Tuning an antibody Fv against a Bacillaceae sulfurtransferase

The Fv covered a patch of this sulfurtransferase where a short strand, rich in isoleucine, lay among loops and helices that presented aromatic rings and a glutamate. All structures and effects described here came from computation, not from experiment.

Target sequence: MVFYILIAAIITFYSYQRYAPVLGVYKVNDYSVFEKEFILDLRDYQTTAKEPINNSINIPYAYLKRFYKEIPTNKLMIIATDSVEKNLAIRFLIKKKFKVTGYLIKVNLKN

Starting Fv: VH: QVQLVQSGAEVKKPGASVKVSCETSGYILFIPMISWVRQAPGHGLEWMGWIFPIFGIENYAQKLQGRVTMTTDTSTSTAYMELRSLRSDDTAVYYCARGLPSTFSADYWGQGTLVTVSS VL: DIQMTQSPSSVSASVGDRVTITCRASQGIKYYRAWFQHKPGKAPKLLIYALSFRFSGVPSRFSGSGSGTDFTLTISSLQPEDFATYYCQQGNFSGGTFGQGTRLEIK

Computed backbone of the complex, before any changes:
Amino acid sequence: MVFYILIAAIITFYSYQRYAPVLGVYKVNDYSVFEKEFILDLRDYQTTAKEPINNSINIPYAYLKRFYKEIPTNKLMIIATDSVEKNLAIRFLIKKKFKVTGYLIKVNLKN
Amino acid sequence: QVQLVQSGAEVKKPGASVKVSCETSGYILFIPMISWVRQAPGHGLEWMGWIFPIFGIENYAQKLQGRVTMTTDTSTSTAYMELRSLRSDDTAVYYCARGLPSTFSADYWGQGTLVTVSS
Amino acid sequence: DIQMTQSPSSVSASVGDRVTITCRASQGIKYYRAWFQHKPGKAPKLLIYALSFRFSGVPSRFSGSGSGTDFTLTISSLQPEDFATYYCQQGNFSGGTFGQGTRLEIK
């Protein structure tokens, strides 16, 4: 009984981190909002080389925990590949004292 | 502290090859990107190529395609640049530099390696 | 390959002067823009990355800006230690290109 409850609590916690939206961070549909904000692009390098975004930096999500200190400002918008990546990235960035004002979802380009 | 130490100066004949080493050290054992840049006497900096060990990918300057190979050995934390079929206009100081993967800007540079190509 | 043209090729200025160096790309699509200082006998030194952000330890008199195909390095009050050659760079994952350099000489 107790062992089962602890496992369920762990699963619930990790599911919350992945699937629960982050309040106060809004989806945008248009790059025009991004022209005034610093942009962190979480897509892979192959995608960003073929579909570049002006005035952005690129840290693929898999490397965000390693390279977030390269981000030169604490206020930014993000481009993420899906909702799980978005939620995880925003929570990490907020924990590191960044202000994430919005996000856009764009999938990686396929070969 | 990150440090890049390059191999010593070399004198080569036209048609030969040169392989410059770049040993990285410091608390960061992971090399996200290494750039190679050269400067011929009286000229500016020339980008030669980038290697991304984390992705197993390399990109070379178009004028050097077919003559240059960039590699890494993670067990020794060393990057290598090999330039083949040397010509007199390959005489230059060759630099390795560690890149910032978010911006591809080189933050830490090696001391440079003079390669002289003469008959 | 994208060509990068710096102007001026050289500049002679006095301590305290404001100096502006401009770099123009042949195509207006590159995202990662940097400025380097290079002194004889030393490795190049990163000054500005991501268009406008100063690298750690770089004095506040150095600033970067720009849009489209053009971007600039400004030194607001030239100091004696700023005598060097300055290079712009533009690049992304697929490759990079340096400008030809601007030699800054102190009068």

H: and L: mark the antibody's heavy and light chains, and residues without a prefix belong to the target. Numbering is sequential along each chain.

The first candidate changed H:threonine 103, which touched Ile57 from CDR-H3, to serine. Predicted affinity held level, so the starting design remained the running best. Serine made no lasting contact, suggesting that the threonine methyl contributed little.

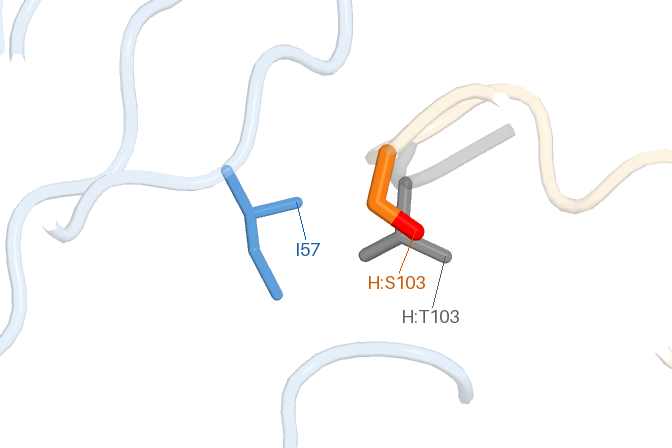
H:Thr103 to serine beside Ile57, with the old side chain gray, the new one orange and the target blue. The close-ups each come from a single predicted structure, whose polar contacts are dashed; the discussion ignores those that don't recur across predictions.

L:tyrosine 49, a framework residue resting on Pro72, was changed to glutamate. This ranked lower and was dropped. The complex could not be modelled reliably, but a carboxylate was probably a poor substitute for a ring against proline.

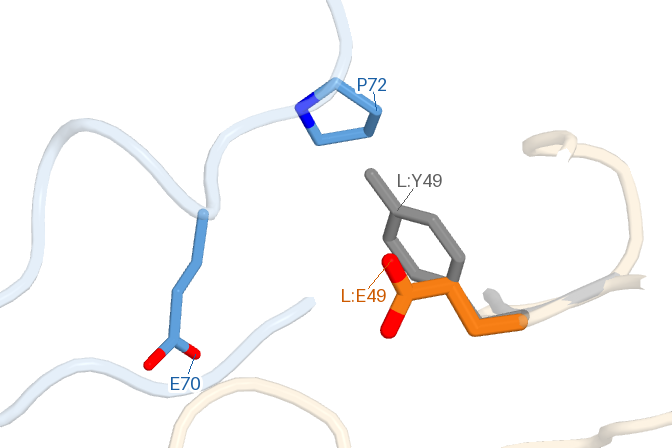
L:Tyr49 to glutamate, overlaid on the earlier pose near Glu70 and Pro72.

In CDR-H2, H:isoleucine 54, which lay against Tyr63, went to leucine. Predicted affinity rose, making this the running best. Leucine still met Tyr63, while CDR-L1 gained contacts with Phe38, Pro52 and Asn55. Some others disappeared, including the backbone hydrogen bond from H:Ser102 to Asn58. Moving the side-chain branch outward may have let the Fv settle differently.

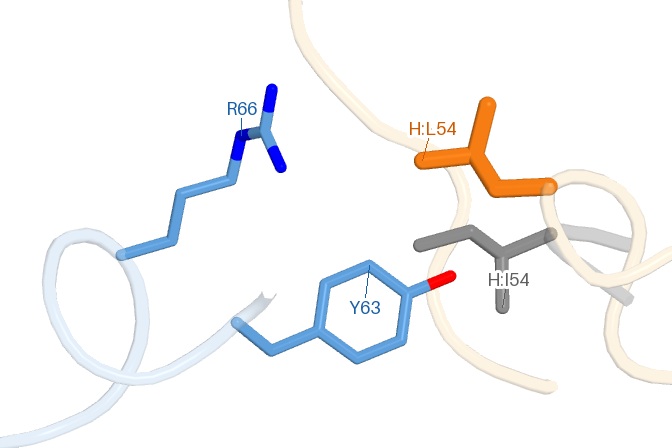
H:Ile54 to leucine beside Tyr63 and Arg66.

Next, L:phenylalanine 53, packed against Pro72 from CDR-L2, was changed to tyrosine. It underperformed in silico and was discarded. With no trustworthy pose, the cost of burying the added hydroxyl was only a possible explanation.

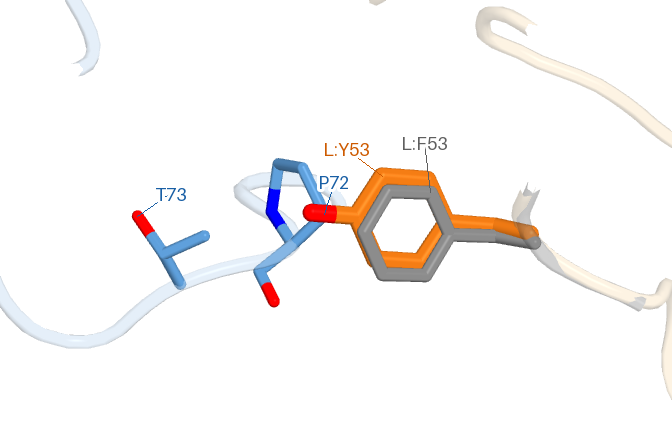
L:Phe53 to tyrosine, overlaid on the earlier pose near Pro72 and Thr73.

H:proline 101 to valine altered a CDR-H3 residue that touched Phe67 and Glu70 and hydrogen-bonded to Tyr45 through its backbone. Predicted affinity rose sharply, and the change was kept. Valine packed against Tyr63 and Phe67, its backbone bonded to both Tyr45 and Glu70, and H:Ser102 regained its bond to Asn58. Proline lacks a backbone NH, so supplying one near Glu70 plausibly helped.

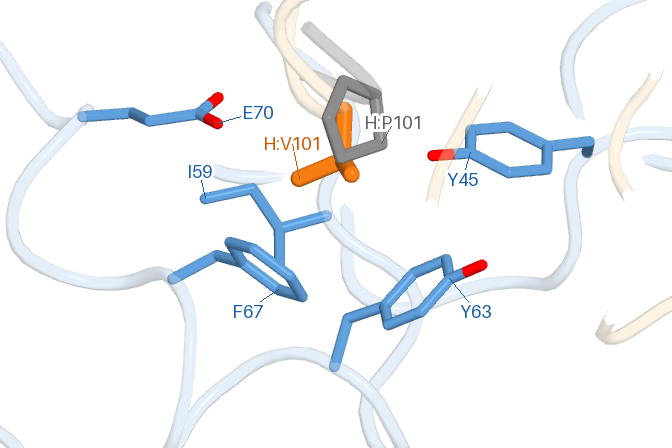
H:Pro101 to valine among Tyr45, Tyr63, Phe67 and Glu70.

Its neighbor H:leucine 100, which leaned on Glu70, was changed to glycine. The candidate ranked far lower and was rejected. Glycine lost that contact and may also have left the loop too flexible.

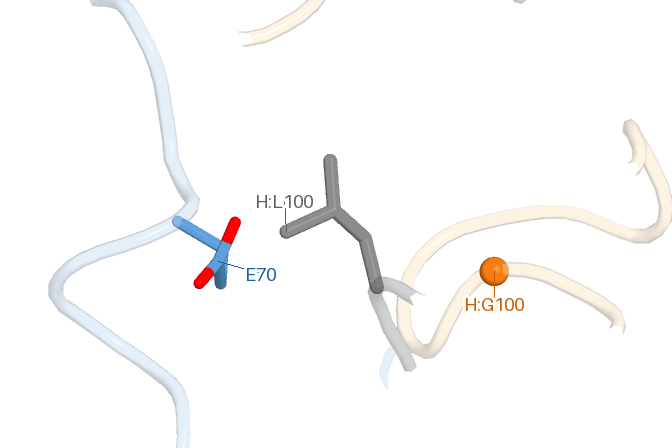
H:Leu100 to glycine beside Glu70.

H:leucine 100 to arginine replaced the same Glu70 contact. Predicted affinity was essentially unchanged, so leucine stayed. Arginine packed against Glu70 and hydrogen-bonded to its backbone. Its long aliphatic stem apparently stood in for leucine, while the positive charge brought no evident benefit.

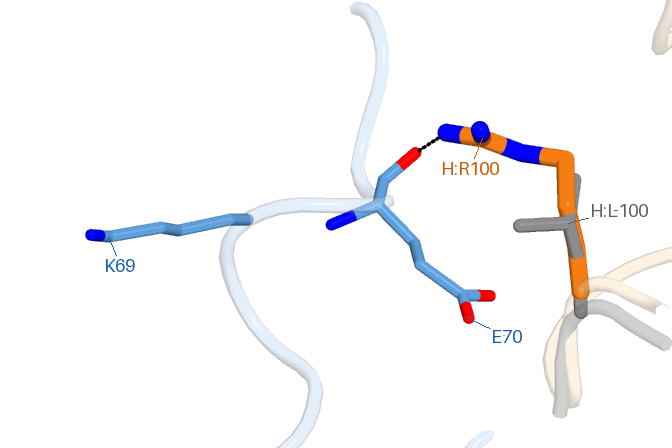
H:Leu100 to arginine beside Lys69 and Glu70.

One candidate combined H:leucine 54 to tyrosine with H:serine 102 to tyrosine. The leucine had touched Tyr63. The serine had nestled against Ile57, Ile59 and Glu70, pairing backbones with Asn58 and bonding to Glu70 through both backbone and hydroxyl. Together the changes were predicted to destabilize the complex greatly, and neither was kept. No dependable pose emerged. Crowding at the serine's site seemed likely, though the two effects could not be separated.

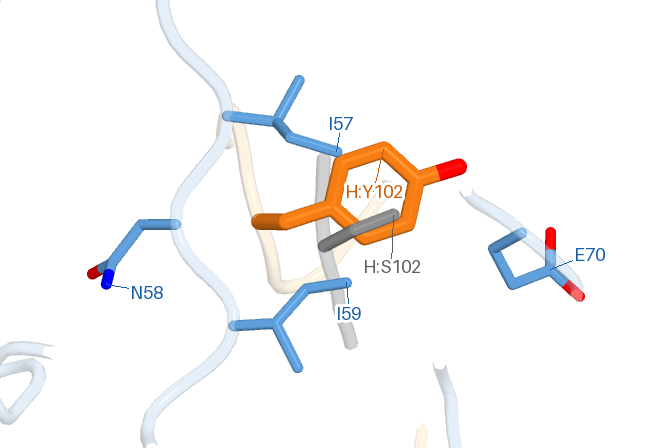
H:Ser102 to tyrosine among Ile57, Asn58, Ile59 and Glu70.

In CDR-L1, L:isoleucine 29 to proline came with L:tyrosine 31 to leucine. The isoleucine had contacted Pro52 and Asn54, and the tyrosine Phe38, Asn55, Ser56 and Ile57. Predicted affinity fell steeply, and the running best stood. The Fv could not be placed with confidence; proline may have distorted the loop, or leucine may have covered the surface less well.

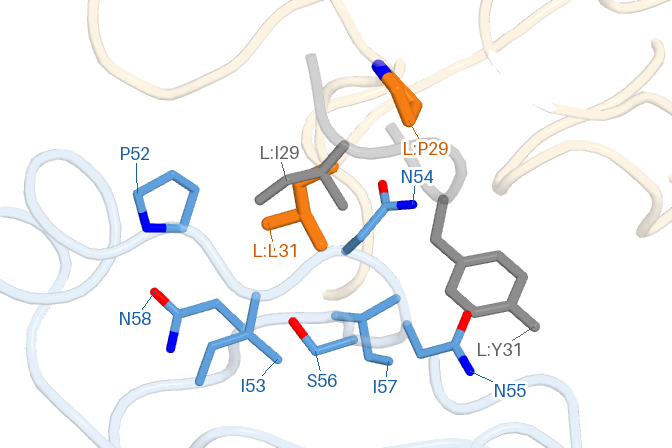
L:Ile29 to proline and L:Tyr31 to leucine, overlaid on the earlier pose along Pro52 to Asn58.

H:threonine 103, still against Ile57, was changed to valine. This underperformed badly in silico and was set aside. Valine retained the Ile57 contact, but H:Leu54 lost Tyr63 and H:Phe55 lost Tyr45. Since valine has nearly threonine's shape and serine had been tolerated, the hydroxyl seemed to matter, although no bond to the target explained why.

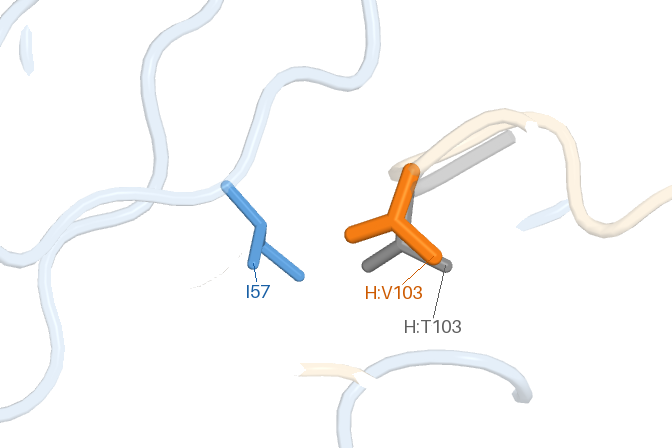
H:Thr103 to valine beside Ile57.

H:phenylalanine 55 to glutamate was paired with L:serine 94 to glutamate. The phenylalanine had lain against Tyr45 and Tyr63, whereas the CDR-L3 serine had no stable contact. The pair ranked higher and became the running best. H:Glu55 stayed against both tyrosines and added a hydrogen bond to Tyr63, and L:Glu94 took over Ala49 from L:Phe93. Glutamate can pack with its methylenes while accepting a bond from a tyrosine hydroxyl, which may have suited this spot, but either change could have been responsible.

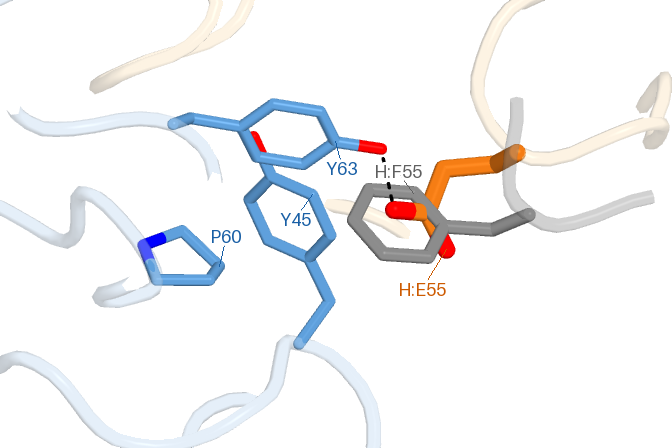
H:Phe55 to glutamate beside Tyr45, Pro60 and Tyr63.

Then came H:valine 101 to tryptophan with L:tyrosine 49 to isoleucine. The valine had touched Phe67 and made backbone bonds to Tyr45 and Glu70, and the tyrosine by now bonded to the Glu70 backbone. Predicted affinity was much lower, so both were dropped. The pose was uncertain, leaving the bulky indole and the missing tyrosine hydroxyl as possible causes.

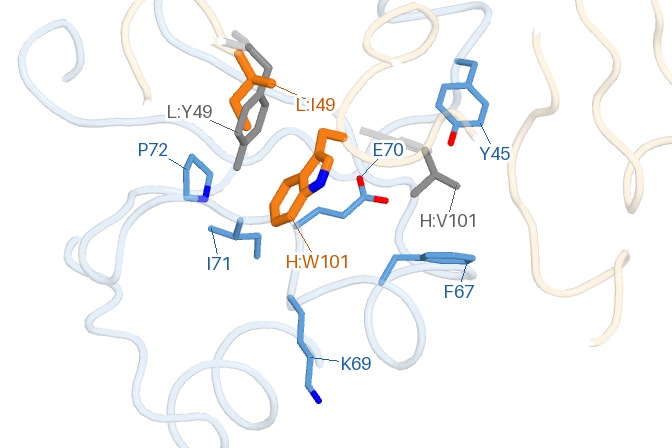
H:Val101 to tryptophan and L:Tyr49 to isoleucine, overlaid on the earlier pose near Tyr45, Phe67, Glu70 and Pro72.

L:tyrosine 31, which no longer touched the target consistently, was changed to arginine. The ranking barely moved, and tyrosine was retained. Arginine found no partner either, which probably explained the tie. Nearby, L:Lys30 replaced L:Ile29 against Asn54.

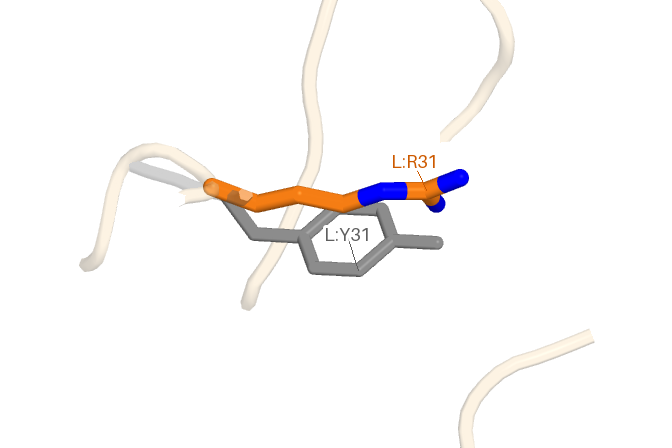
L:Tyr31 to arginine, with no target residue near enough to draw.

Another candidate changed H:phenylalanine 30 to isoleucine, H:phenylalanine 52 to isoleucine, H:serine 102 to valine and H:phenylalanine 104 to leucine. The first ring had touched Arg66 and the others Tyr45, while the serine linked the strand to Glu70. The set ranked far below the running best and was abandoned. No reliable structure resulted, but losing the serine hydroxyl, the aromatic packing or both could have been to blame.

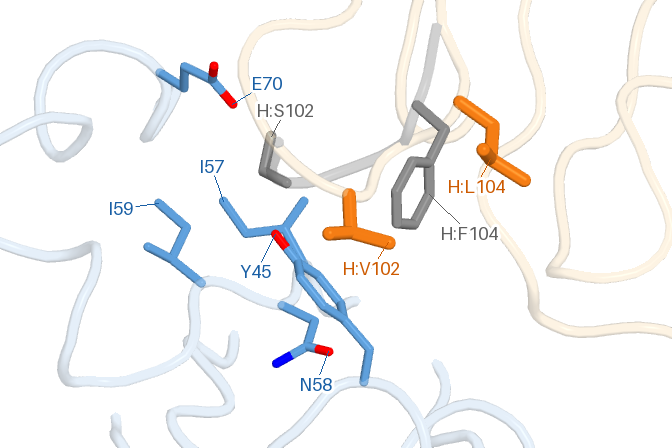
H:Ser102 to valine and H:Phe104 to leucine, overlaid on the earlier pose near Tyr45, Ile57, Ile59 and Glu70.

H:serine 102, in its site between the strand and Glu70, was then changed to histidine on its own. Predicted affinity fell a long way, and serine stayed. Although the pose was unresolved, the result suggested that this site needed a small side chain, probably with a hydroxyl.

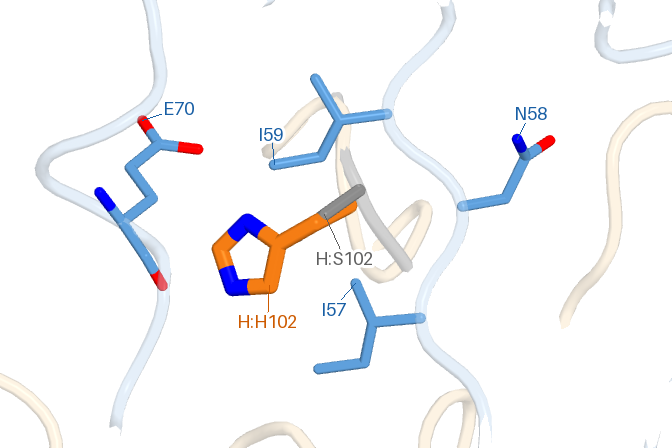
H:Ser102 to histidine among Ile57, Asn58, Ile59 and Glu70.

H:leucine 54 to tyrosine, H:glutamate 55 to arginine, H:leucine 100 to phenylalanine and L:asparagine 92 to tryptophan were made together. H:Leu54 had touched Tyr63, H:Glu55 both Tyr45 and Tyr63, and H:Leu100 Glu70; the asparagine had no regular partner. The combination was predicted to destabilize the complex severely and was not adopted. The Fv shifted, and H:Arg55 touched Tyr63 without the hydrogen bond or the Tyr45 contact. The new heavy-chain rings kept their predecessors' partners, and tryptophan found none. The losses at H:55 may have contributed, but were not isolated.

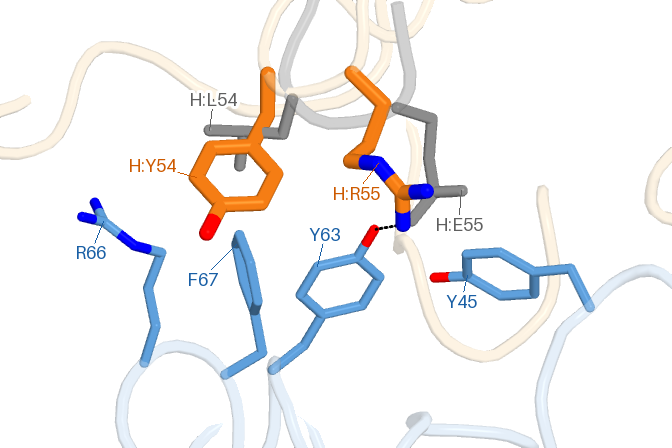
H:Glu55 to arginine and H:Leu54 to tyrosine near Tyr45, Tyr63, Arg66 and Phe67.

H:threonine 103 to leucine revisited the Ile57 contact. With predicted affinity far lower, the change was discarded. Leucine met Tyr45 instead, the pose moved, and H:Val101 lost Phe67 and its backbone bonds to Tyr45 and Glu70. A larger side chain without a hydroxyl apparently unseated the loop.

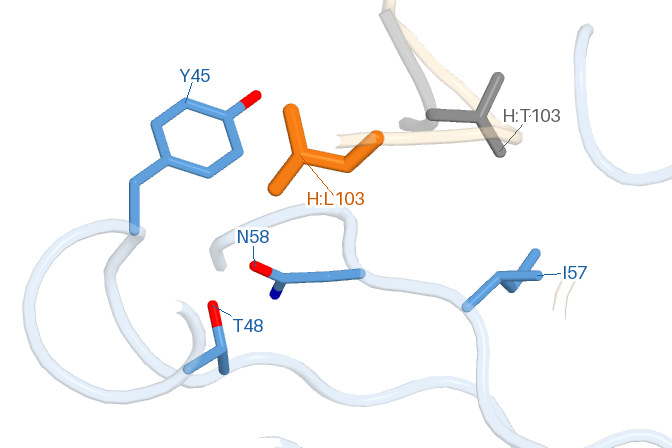
H:Thr103 to leucine among Tyr45, Thr48, Ile57 and Asn58.

H:proline 53 to leucine was combined with L:lysine 30 to serine, L:tyrosine 31 to arginine and L:phenylalanine 93 to tyrosine. The proline and tyrosine had lacked stable contacts, the lysine had touched Pro52, and the phenylalanine had met Tyr45 and Gln46. This candidate outperformed the running best in silico and replaced it. L:Ser30 hydrogen-bonded to Asn54. L:Arg31 bonded to Asn55 and also lay along Phe38, Ser56 and Ile57. L:Tyr93 bonded to Gln46 and packed against Tyr45 and Ala49. H:Leu53 found no partner, and some packing elsewhere was lost, including L:Tyr32 on Ile57. Matching the target's amide-bearing residues with polar groups probably helped, but no single change could be credited, and the arginine alone had been neutral.

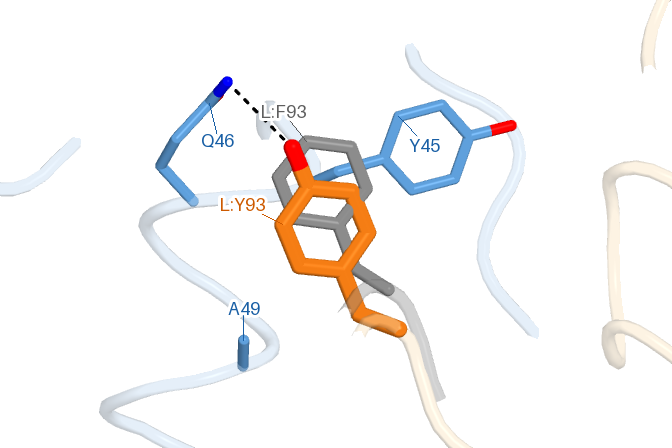
L:Phe93 to tyrosine beside Tyr45, Gln46 and Ala49.

That candidate was the best overall, with a confidently modelled interface and far higher predicted affinity than the start. It carried H:Leu53, H:Leu54, H:Glu55, H:Val101, L:Ser30, L:Arg31, L:Tyr93 and L:Glu94.

Final Fv: VH: QVQLVQSGAEVKKPGASVKVSCETSGYILFIPMISWVRQAPGHGLEWMGWIFLLEGIENYAQKLQGRVTMTTDTSTSTAYMELRSLRSDDTAVYYCARGLVSTFSADYWGQGTLVTVSS VL: DIQMTQSPSSVSASVGDRVTITCRASQGISRYRAWFQHKPGKAPKLLIYALSFRFSGVPSRFSGSGSGTDFTLTISSLQPEDFATYYCQQGNYEGGTFGQGTRLEIK

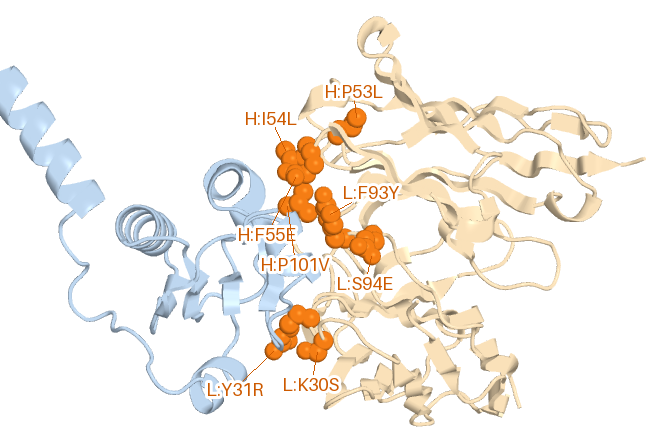
The final complex, with the target pale blue, the Fv pale orange and the changed side chains as orange spheres.

The predictions favored a CDR-H3 fitted closely against Tyr45, Phe67, Glu70 and the strand. That meant leucine or arginine at H:100, valine with its available backbone NH at H:101, serine at H:102, and a small hydroxyl-bearing residue at H:103. Around this core they preferred leucine at H:54 against Tyr63, and the original L:Tyr49 and L:Phe53 by Pro72. As parts of combined changes, they also favored glutamate at H:55 and light-chain hydrogen-bond partners for Gln46, Asn54 and Asn55. They argued against glycine at H:100, larger residues at H:102, purely hydrophobic ones at H:103 and, less certainly, a bulky ring at H:101.